The target was a bacterial two-component system response regulator.

Target sequence: MATILIADDSATSRKAISSVLEPLGHRILHADDGRDAWDKIQSLKPDLVILDILMPQMGGFEISRQMKNTASLAHIGIIILTSLKEQTNKYWGLRQGADFYLTKPAHPKELLSCVSTLLETVK

Starting antibody Fv, with each chain numbered sequentially: VH: QVQLVQSGAEVKKPGSSVKVSCKASGGAIHLYAVSWVRQAPGQGLEYLGYIVAVNKLENYNEKFKGRVTITADKSTSTAYMELSSLRSEDTAVYYCARSSKPFGGLYDLFAVWGQGTMVTVSS VL: DVVMTQSPLSLPVTLGQPASISCRSSQSLLERFGDNDLNWFQQRPGQSPRRLIYKASNRASGVPDRFSGSGSGTDFTLKISRVEAEDVGVYYCMQEFELSFTFGQGTKLEIK

A model of the two together, with the target as the first chain:
Amino acid sequence: MATILIADDSATSRKAISSVLEPLGHRILHADDGRDAWDKIQSLKPDLVILDILMPQMGGFEISRQMKNTASLAHIGIIILTSLKEQTNKYWGLRQGADFYLTKPAHPKELLSCVSTLLETVK
Amino acid sequence: QVQLVQSGAEVKKPGSSVKVSCKASGGAIHLYAVSWVRQAPGQGLEYLGYIVAVNKLENYNEKFKGRVTITADKSTSTAYMELSSLRSEDTAVYYCARSSKPFGGLYDLFAVWGQGTMVTVSS
Amino acid sequence: DVVMTQSPLSLPVTLGQPASISCRSSQSLLERFGDNDLNWFQQRPGQSPRRLIYKASNRASGVPDRFSGSGSGTDFTLKISRVEAEDVGVYYCMQEFELSFTFGQGTKLEIK
């Protein structure tokens, strides 16, 4: 059992993502903006985060960058799941340290596959 | 120590195509960024493109757009670069390179290099 | 297109002495997150290129600390504090600003 943090300012999005992940039986935490997400990442140290890019206070690119630049957080898996579909945004997400970049709406099997892959290769 | 082993030298006629392979020891090449660079005899380095198969990301040098295709085969842990409509000026050593880490970190694209594949285009 | 210009193109150096290679880009490589998208590569005679420096100043894994990179914006420098015989080869800078990838023309380092 792992701990997964879902950070998105849309309650509808967080609920949809939680529903896709439910069969895995992991502990799901929520954050509703970038500051809330950053505070929870630091205090709760989840095994995996699923980040939207466009959030109030602190965006997903900046959170990804800060996680990878912080030694105690650099091992945490990062999935970006966002409405931004352009290849340049995908490039920037992966460059800032994200492990996967998915566009909304994510195919449920694809999201589950990414989560499982990261939790199997944690470190 | 990961190694990238490329296919052997090729001699091709103008107008044909070449497909160079790049096999990663230890598997899982589809999880990494794989880039291709060439070097004409006595000349400098020239970027062709990269792919991150797992993230469905690709980038090609516009000079070669339409002639270069980069792919990865998960089952054989092998990346490929195909250059079509060959000309004598395409005579070069072709290198593959891989990122140091799976997932993320695209600033790290050229961490590990293959041994090079000489492609000679002559009539 | 971003043009990368290296100087000198040929650099004879006495063993044990410092060496310095300059790289200038036709536009700023400082991106929105504060990194400079500039790399340095070494290609020893008959070998594949090897990355030395990324993001202008970060040494790649396994690269000796006698190699250092510096600079920002349009002007970048690779320094070797004490040249060793194994340092002979061609050195390339490469920009990767915003999905664009361009190498400099190379600097051939030779021992006098």

All structures and outcomes described here were computed, and none was measured in an experiment.

The first candidate combined heavy Y107D with light E96I. Heavy Tyr107 had rested against target Arg95, and light Glu96 had formed a salt bridge with the same arginine. In our computational screen, the pair was predicted to weaken binding greatly. The antibody could not be placed reliably, so there were no contacts to explain the loss, though removing a charge partner of Arg95 may have contributed. The starting design remained the parent sequence.

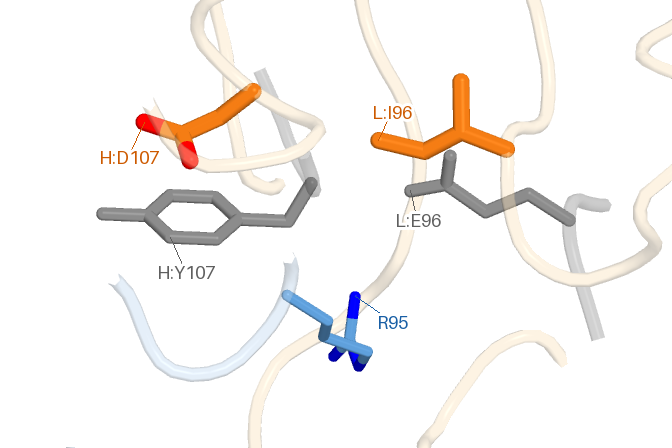
Light E96I and heavy Y107D beside target Arg95, with old side chains in gray, new ones in orange and the target in blue. Each close-up shows one of several predicted models, with close polar atoms joined by dashes; the description keeps to bonds found in a majority of the models.

Heavy K56R and light D37Y altered two salt-bridging residues, which had paired with target Glu110 and Arg95 respectively. Affinity was expected to stay about level. Heavy Arg56 kept its bridge, while light Tyr37 lay against target Trp92 and Arg95 and hydrogen-bonded to Gln96. Light Phe33 traded target Trp92 for Glu62. Gains and losses may have cancelled, and neither mutation was kept.

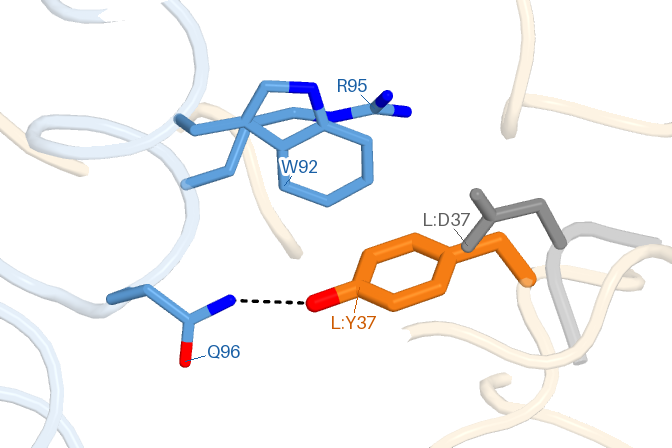
Light D37Y with target Trp92, Arg95 and Gln96.

Heavy L57W and L106E replaced two leucines, the first touching target Gln87 and the second Tyr91, Leu94 and Arg95. With these mutations, the modelled binder held the target less firmly. Heavy Trp57 reached target Lys90 and Leu94, but heavy Glu106 only grazed Arg95, and heavy Asn55 lost hydrogen bonds. A carboxylate probably suited this largely nonpolar patch poorly. Both were dropped.

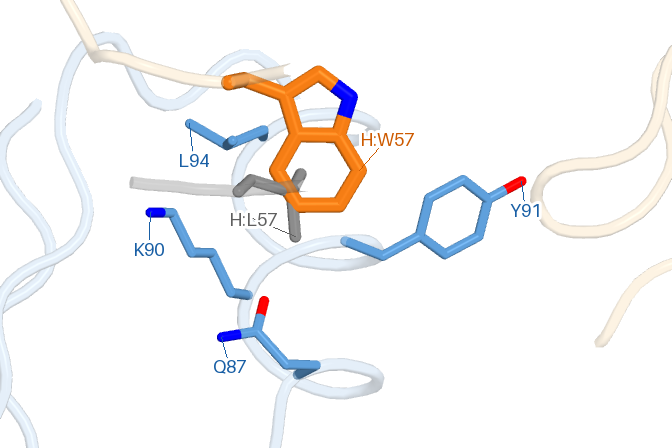
Heavy L57W with target Gln87, Lys90, Tyr91 and Leu94.

Heavy N55Q was paired with light E96I, which again removed a partner of target Arg95. Heavy Asn55 had touched target Leu94 and Phe100 and hydrogen-bonded to Lys90 and the backbone of Asp99 and Tyr101. The screen predicted weaker binding, and the parent sequence stood. Heavy Gln55 lost the Tyr101 bond, and light Ile96 offered Arg95 only a backbone hydrogen bond. Either loss could have been responsible.

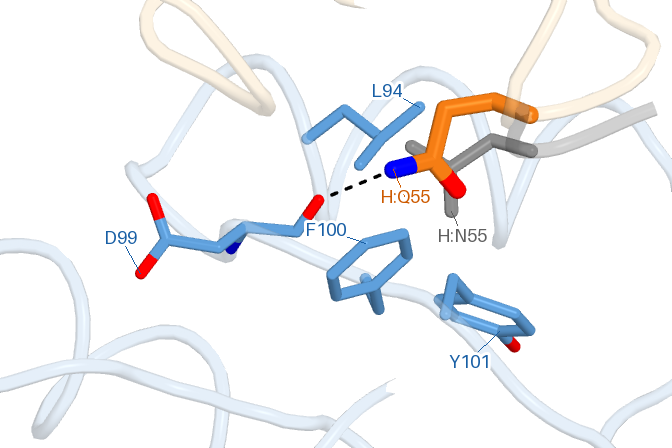
Heavy N55Q with target Leu94, Asp99, Phe100 and Tyr101.

Heavy S100G and K101R changed two CDR-H3 residues that had made no lasting contact with the target. Affinity was expected to increase, and this candidate became the parent sequence. Heavy Arg101 formed a salt bridge with target Asp99, despite lying near the positive Lys68, while heavy Gly100 stayed out of contact. The bridge was a plausible cause, although glycine may also have helped the loop adjust.

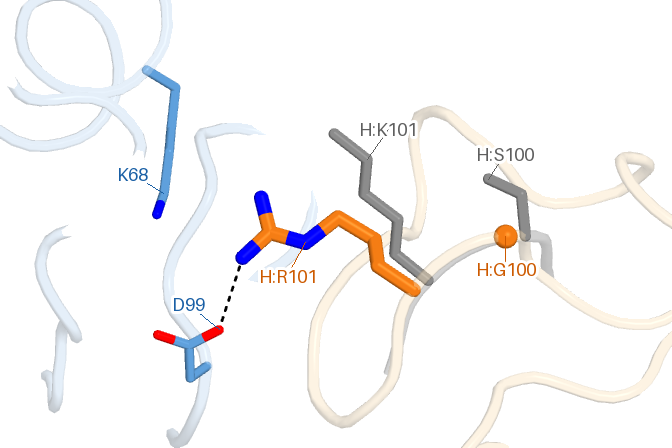
Heavy K101R and S100G with target Lys68 and Asp99.

Heavy Y50K and light R32I replaced residues that had only brushed target Tyr91 and Phe61 respectively. With both, the binder was predicted to hold the target about as firmly. Light Ile32 settled against target Trp92, but heavy Arg101 lost its bridge to Asp99, perhaps offsetting the gain. Neither was carried forward.

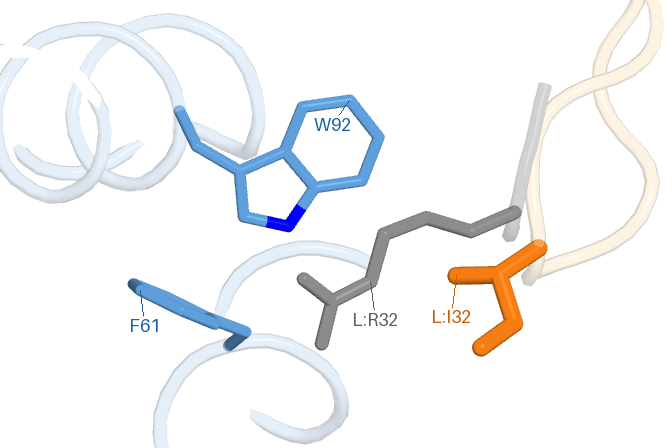
Light R32I with target Phe61 and Trp92.

Light E31D and L99P came next. In the parent sequence, light Glu31 had touched target Trp92 and paired with Arg95, and light Leu99 had leaned on target Tyr91. In the screen, these mutations were predicted to strengthen binding, and both were adopted. Light Asp31 kept only Trp92, light Pro99 made no stable contact, and heavy Arg101 lost its salt bridge. However, light Phe101 and the backbone of light Glu96 engaged target Tyr91, and light Asp37 pressed against Arg95, suggesting an indirect benefit through neighbouring residues.

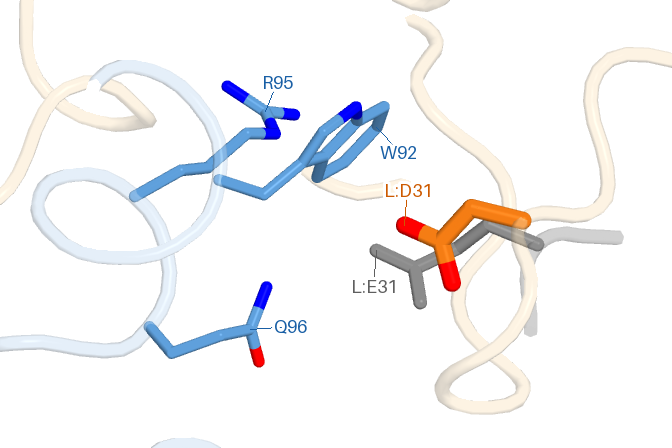
Light E31D with target Trp92, Arg95 and Gln96.

Heavy Y50N and light R32Q changed residues that by then rested on target Tyr91 and Phe61 respectively. Computed affinity stayed roughly put. Heavy Asn50 lost steady contact and light Gln32 merely skimmed target Trp92, so the original contacts probably contributed little. The parent sequence was retained.

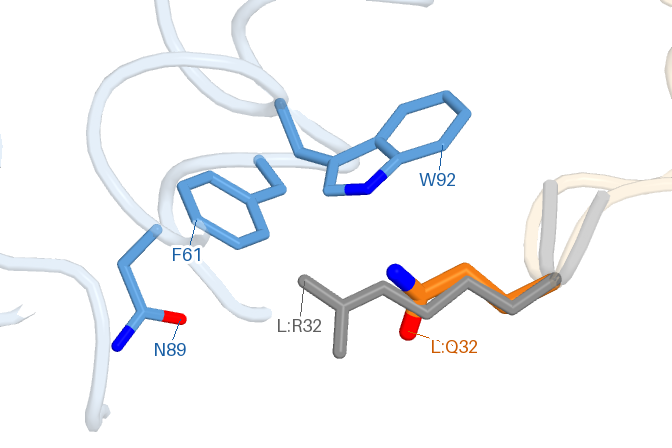
Light R32Q with target Phe61, Asn89 and Trp92.

Heavy V54I enlarged a valine lying against target Phe100, while light K55R replaced a lysine near the like-charged target Arg65. The modelled binder held on about as firmly as before. Heavy Ile54 still met Phe100, and light Arg55 only grazed target Arg95. These conservative mutations apparently added little and were set aside.

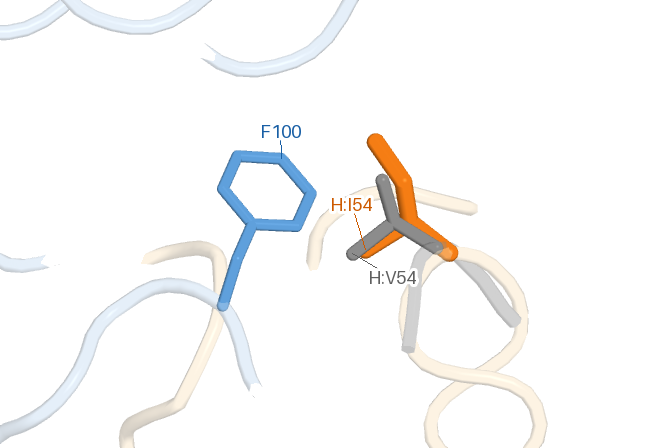
Heavy V54I with target Phe100.

Heavy L57Y and G105R replaced a leucine touching target Lys90 and a glycine in faint contact with Leu94 and Ala98. The screen predicted essentially unchanged binding. Heavy Tyr57 spread across target Lys90, Tyr91 and Leu94. Heavy Arg105 bridged to target Asp99 and made backbone hydrogen bonds with Leu94 and Ala98, but also pressed against Lys68. Charge repulsion may have cancelled the gains, and neither mutation was kept.

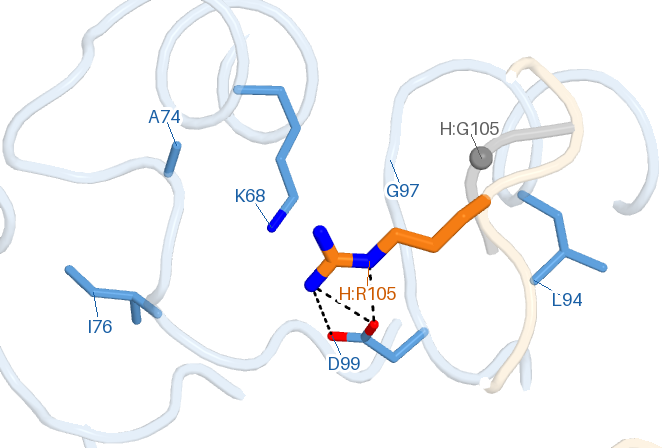
Heavy G105R with target residues including Lys68, Leu94, Gly97 and Asp99.

Heavy P102K and Y107E changed a proline that had skimmed target Asp99 and the tyrosine lying on Arg95. Affinity was expected to rise, and both joined the parent sequence. Heavy Lys102 made only marginal contacts, while heavy Glu107 stayed against Arg95 without a salt bridge. Heavy Arg101 gained hydrogen bonds to the backbone of target Leu94 and Gly97. A better-seated loop or favorable charge near Arg95 could have explained the gain, but neither mutation was tested alone.

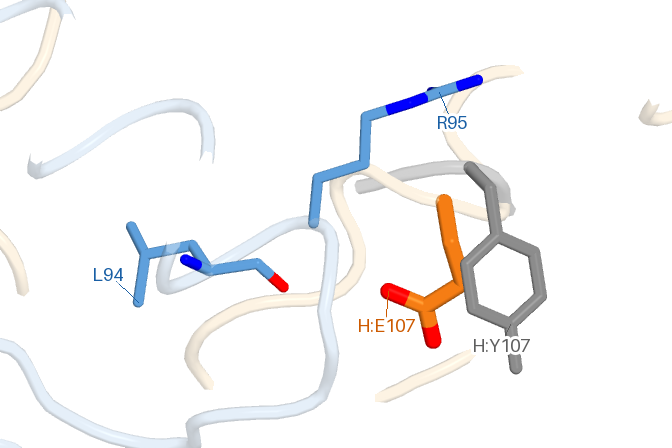
Heavy Y107E with target Leu94 and Arg95.

Heavy G104A was combined with light E96T. The glycine had lightly touched target Leu94, Ala98 and Asp99, and the glutamate had bridged to Arg95 and bonded through its backbone to Tyr91. With this pair, the binder's predicted hold loosened. Heavy Ala104 met Leu94, and light Thr96 kept the Tyr91 bond but offered Arg95 only a neutral hydrogen bond. The lost charge was a likely cost, though heavy Asn55 and Arg101 also lost hydrogen bonds. The candidate was discarded.

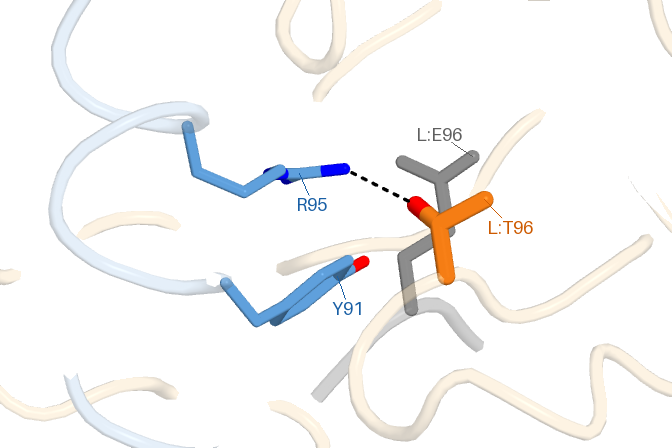
Light E96T with target Tyr91 and Arg95.

Heavy R101Y and E107Q followed. In this parent sequence, heavy Arg101 had bridged to target Asp99 and bonded to the backbone of Leu94, Gly97 and Ala98, while heavy Glu107 lay on Arg95. The screen predicted that binding would weaken. Heavy Tyr101 found no stable contact and heavy Gln107 only glancing ones. Tyrosine presumably could not replace arginine's charge and multiple hydrogen-bond donors. Both were dropped.

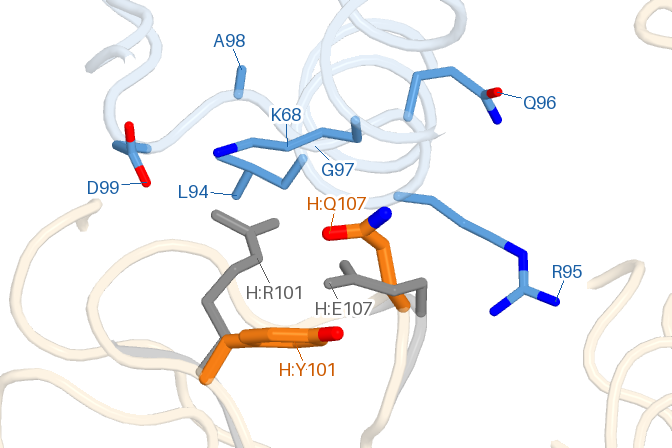
Heavy R101Y and E107Q with target Lys68 and Leu94 through Asp99.

Heavy L57G and F103D removed a leucine touching target Lys90 and a ring nestled among target Asp99, Phe100, Thr117 and Leu118. Affinity was expected to fall sharply. The antibody shifted on the target, heavy Asp103 made no lasting contact, and heavy Gly57 scarcely reached target Leu94. Placing a negative charge in a mostly hydrophobic site beside Asp99 was probably costly, though losing the leucine may have added to it. The parent sequence stood.

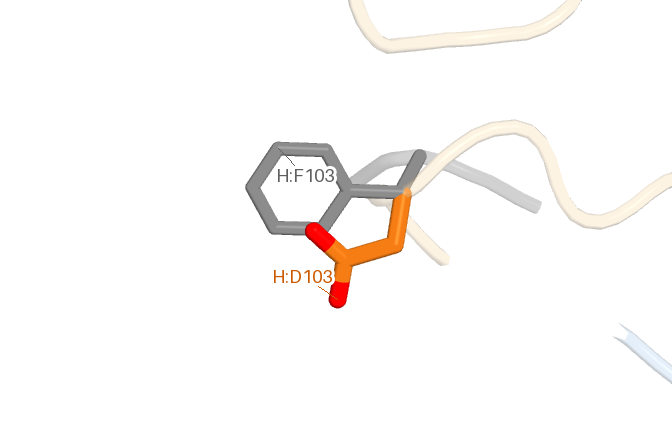
Heavy F103D, with the old binder overlaid on the new pose and no target residue near enough to draw.

Heavy L106F and E107W put aromatic rings where leucine had touched target Tyr91, Leu94 and Arg95, and glutamate Arg95. The modelled binder gripped the target less firmly. Heavy Phe106 preserved the leucine's contacts, but heavy Trp107 hardly met Arg95, and heavy Arg101 lost its bonds to target Leu94 and Ala98. The added bulk may have unseated the loop, and neither mutation was retained.

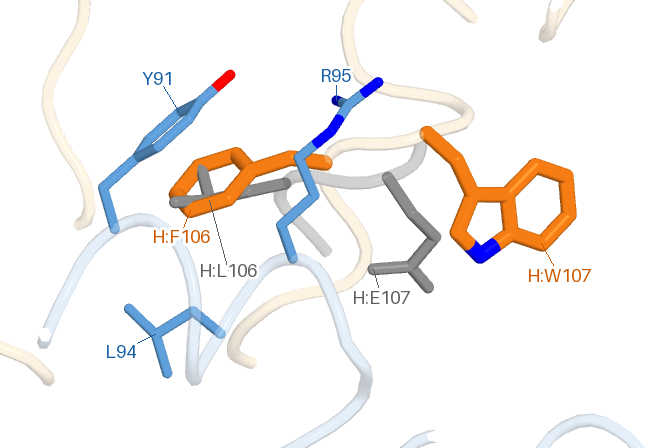
Heavy L106F and E107W with target Tyr91, Leu94 and Arg95.

Heavy R101E reversed the charge facing target Asp99 and the nearby backbone, while light D31G removed a side chain touching target Trp92. In the screen, the pair was predicted to weaken binding greatly and was rejected. Neither new residue held a contact, and light Phe33 slipped off Trp92. Glutamate was probably repelled by Asp99 and could not donate arginine's hydrogen bonds, though the losses at Trp92 may also have mattered.

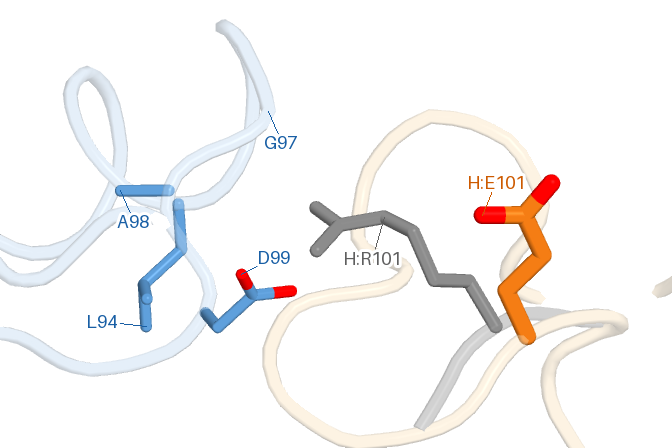
Heavy R101E with target Leu94, Gly97, Ala98 and Asp99.

The best design carried heavy S100G, K101R, P102K and Y107E with light E31D and L99P. It had a confidently modelled interface and was predicted to bind far better than the start.

Final sequence: VH: QVQLVQSGAEVKKPGSSVKVSCKASGGAIHLYAVSWVRQAPGQGLEYLGYIVAVNKLENYNEKFKGRVTITADKSTSTAYMELSSLRSEDTAVYYCARSGRKFGGLEDLFAVWGQGTMVTVSS VL: DVVMTQSPLSLPVTLGQPASISCRSSQSLLDRFGDNDLNWFQQRPGQSPRRLIYKASNRASGVPDRFSGSGSGTDFTLKISRVEAEDVGVYYCMQEFEPSFTFGQGTKLEIK

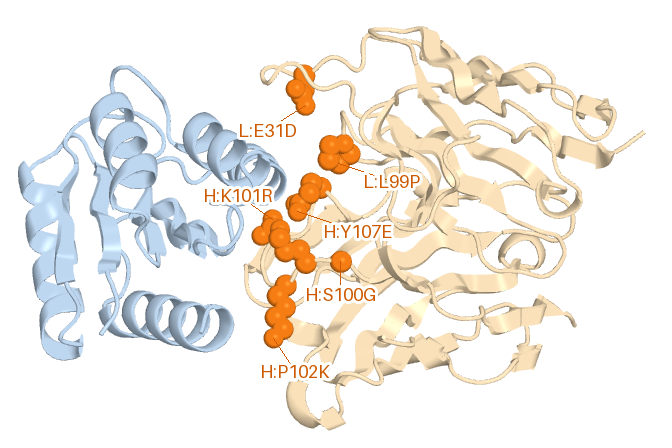
The whole final complex, with the target in pale blue, the binder in pale orange and mutated side chains as orange spheres.

Overall, the predictions favored acidic residues around target Arg95, notably light Glu96, supported by light Asp37 and heavy Glu107. They favored arginine at heavy 101 for target Asp99 and the adjacent backbone, with heavy Asn55 supplying further hydrogen bonds. Hydrophobic contact came from heavy Phe103 against target Phe100 and Leu118, heavy Leu106 against Tyr91 and Leu94, and light Phe33 against Phe61 and Trp92, beside the salt bridge from light Asp35 to target Arg65. Heavy 50 and light 32 appeared tolerant of change.

Because mutations came in pairs, these individual preferences remained inferences. The predictions argued against neutralizing light 96, replacing heavy Arg101, putting acids at heavy 103 or 106, and crowding heavy 106 and 107 with large rings together.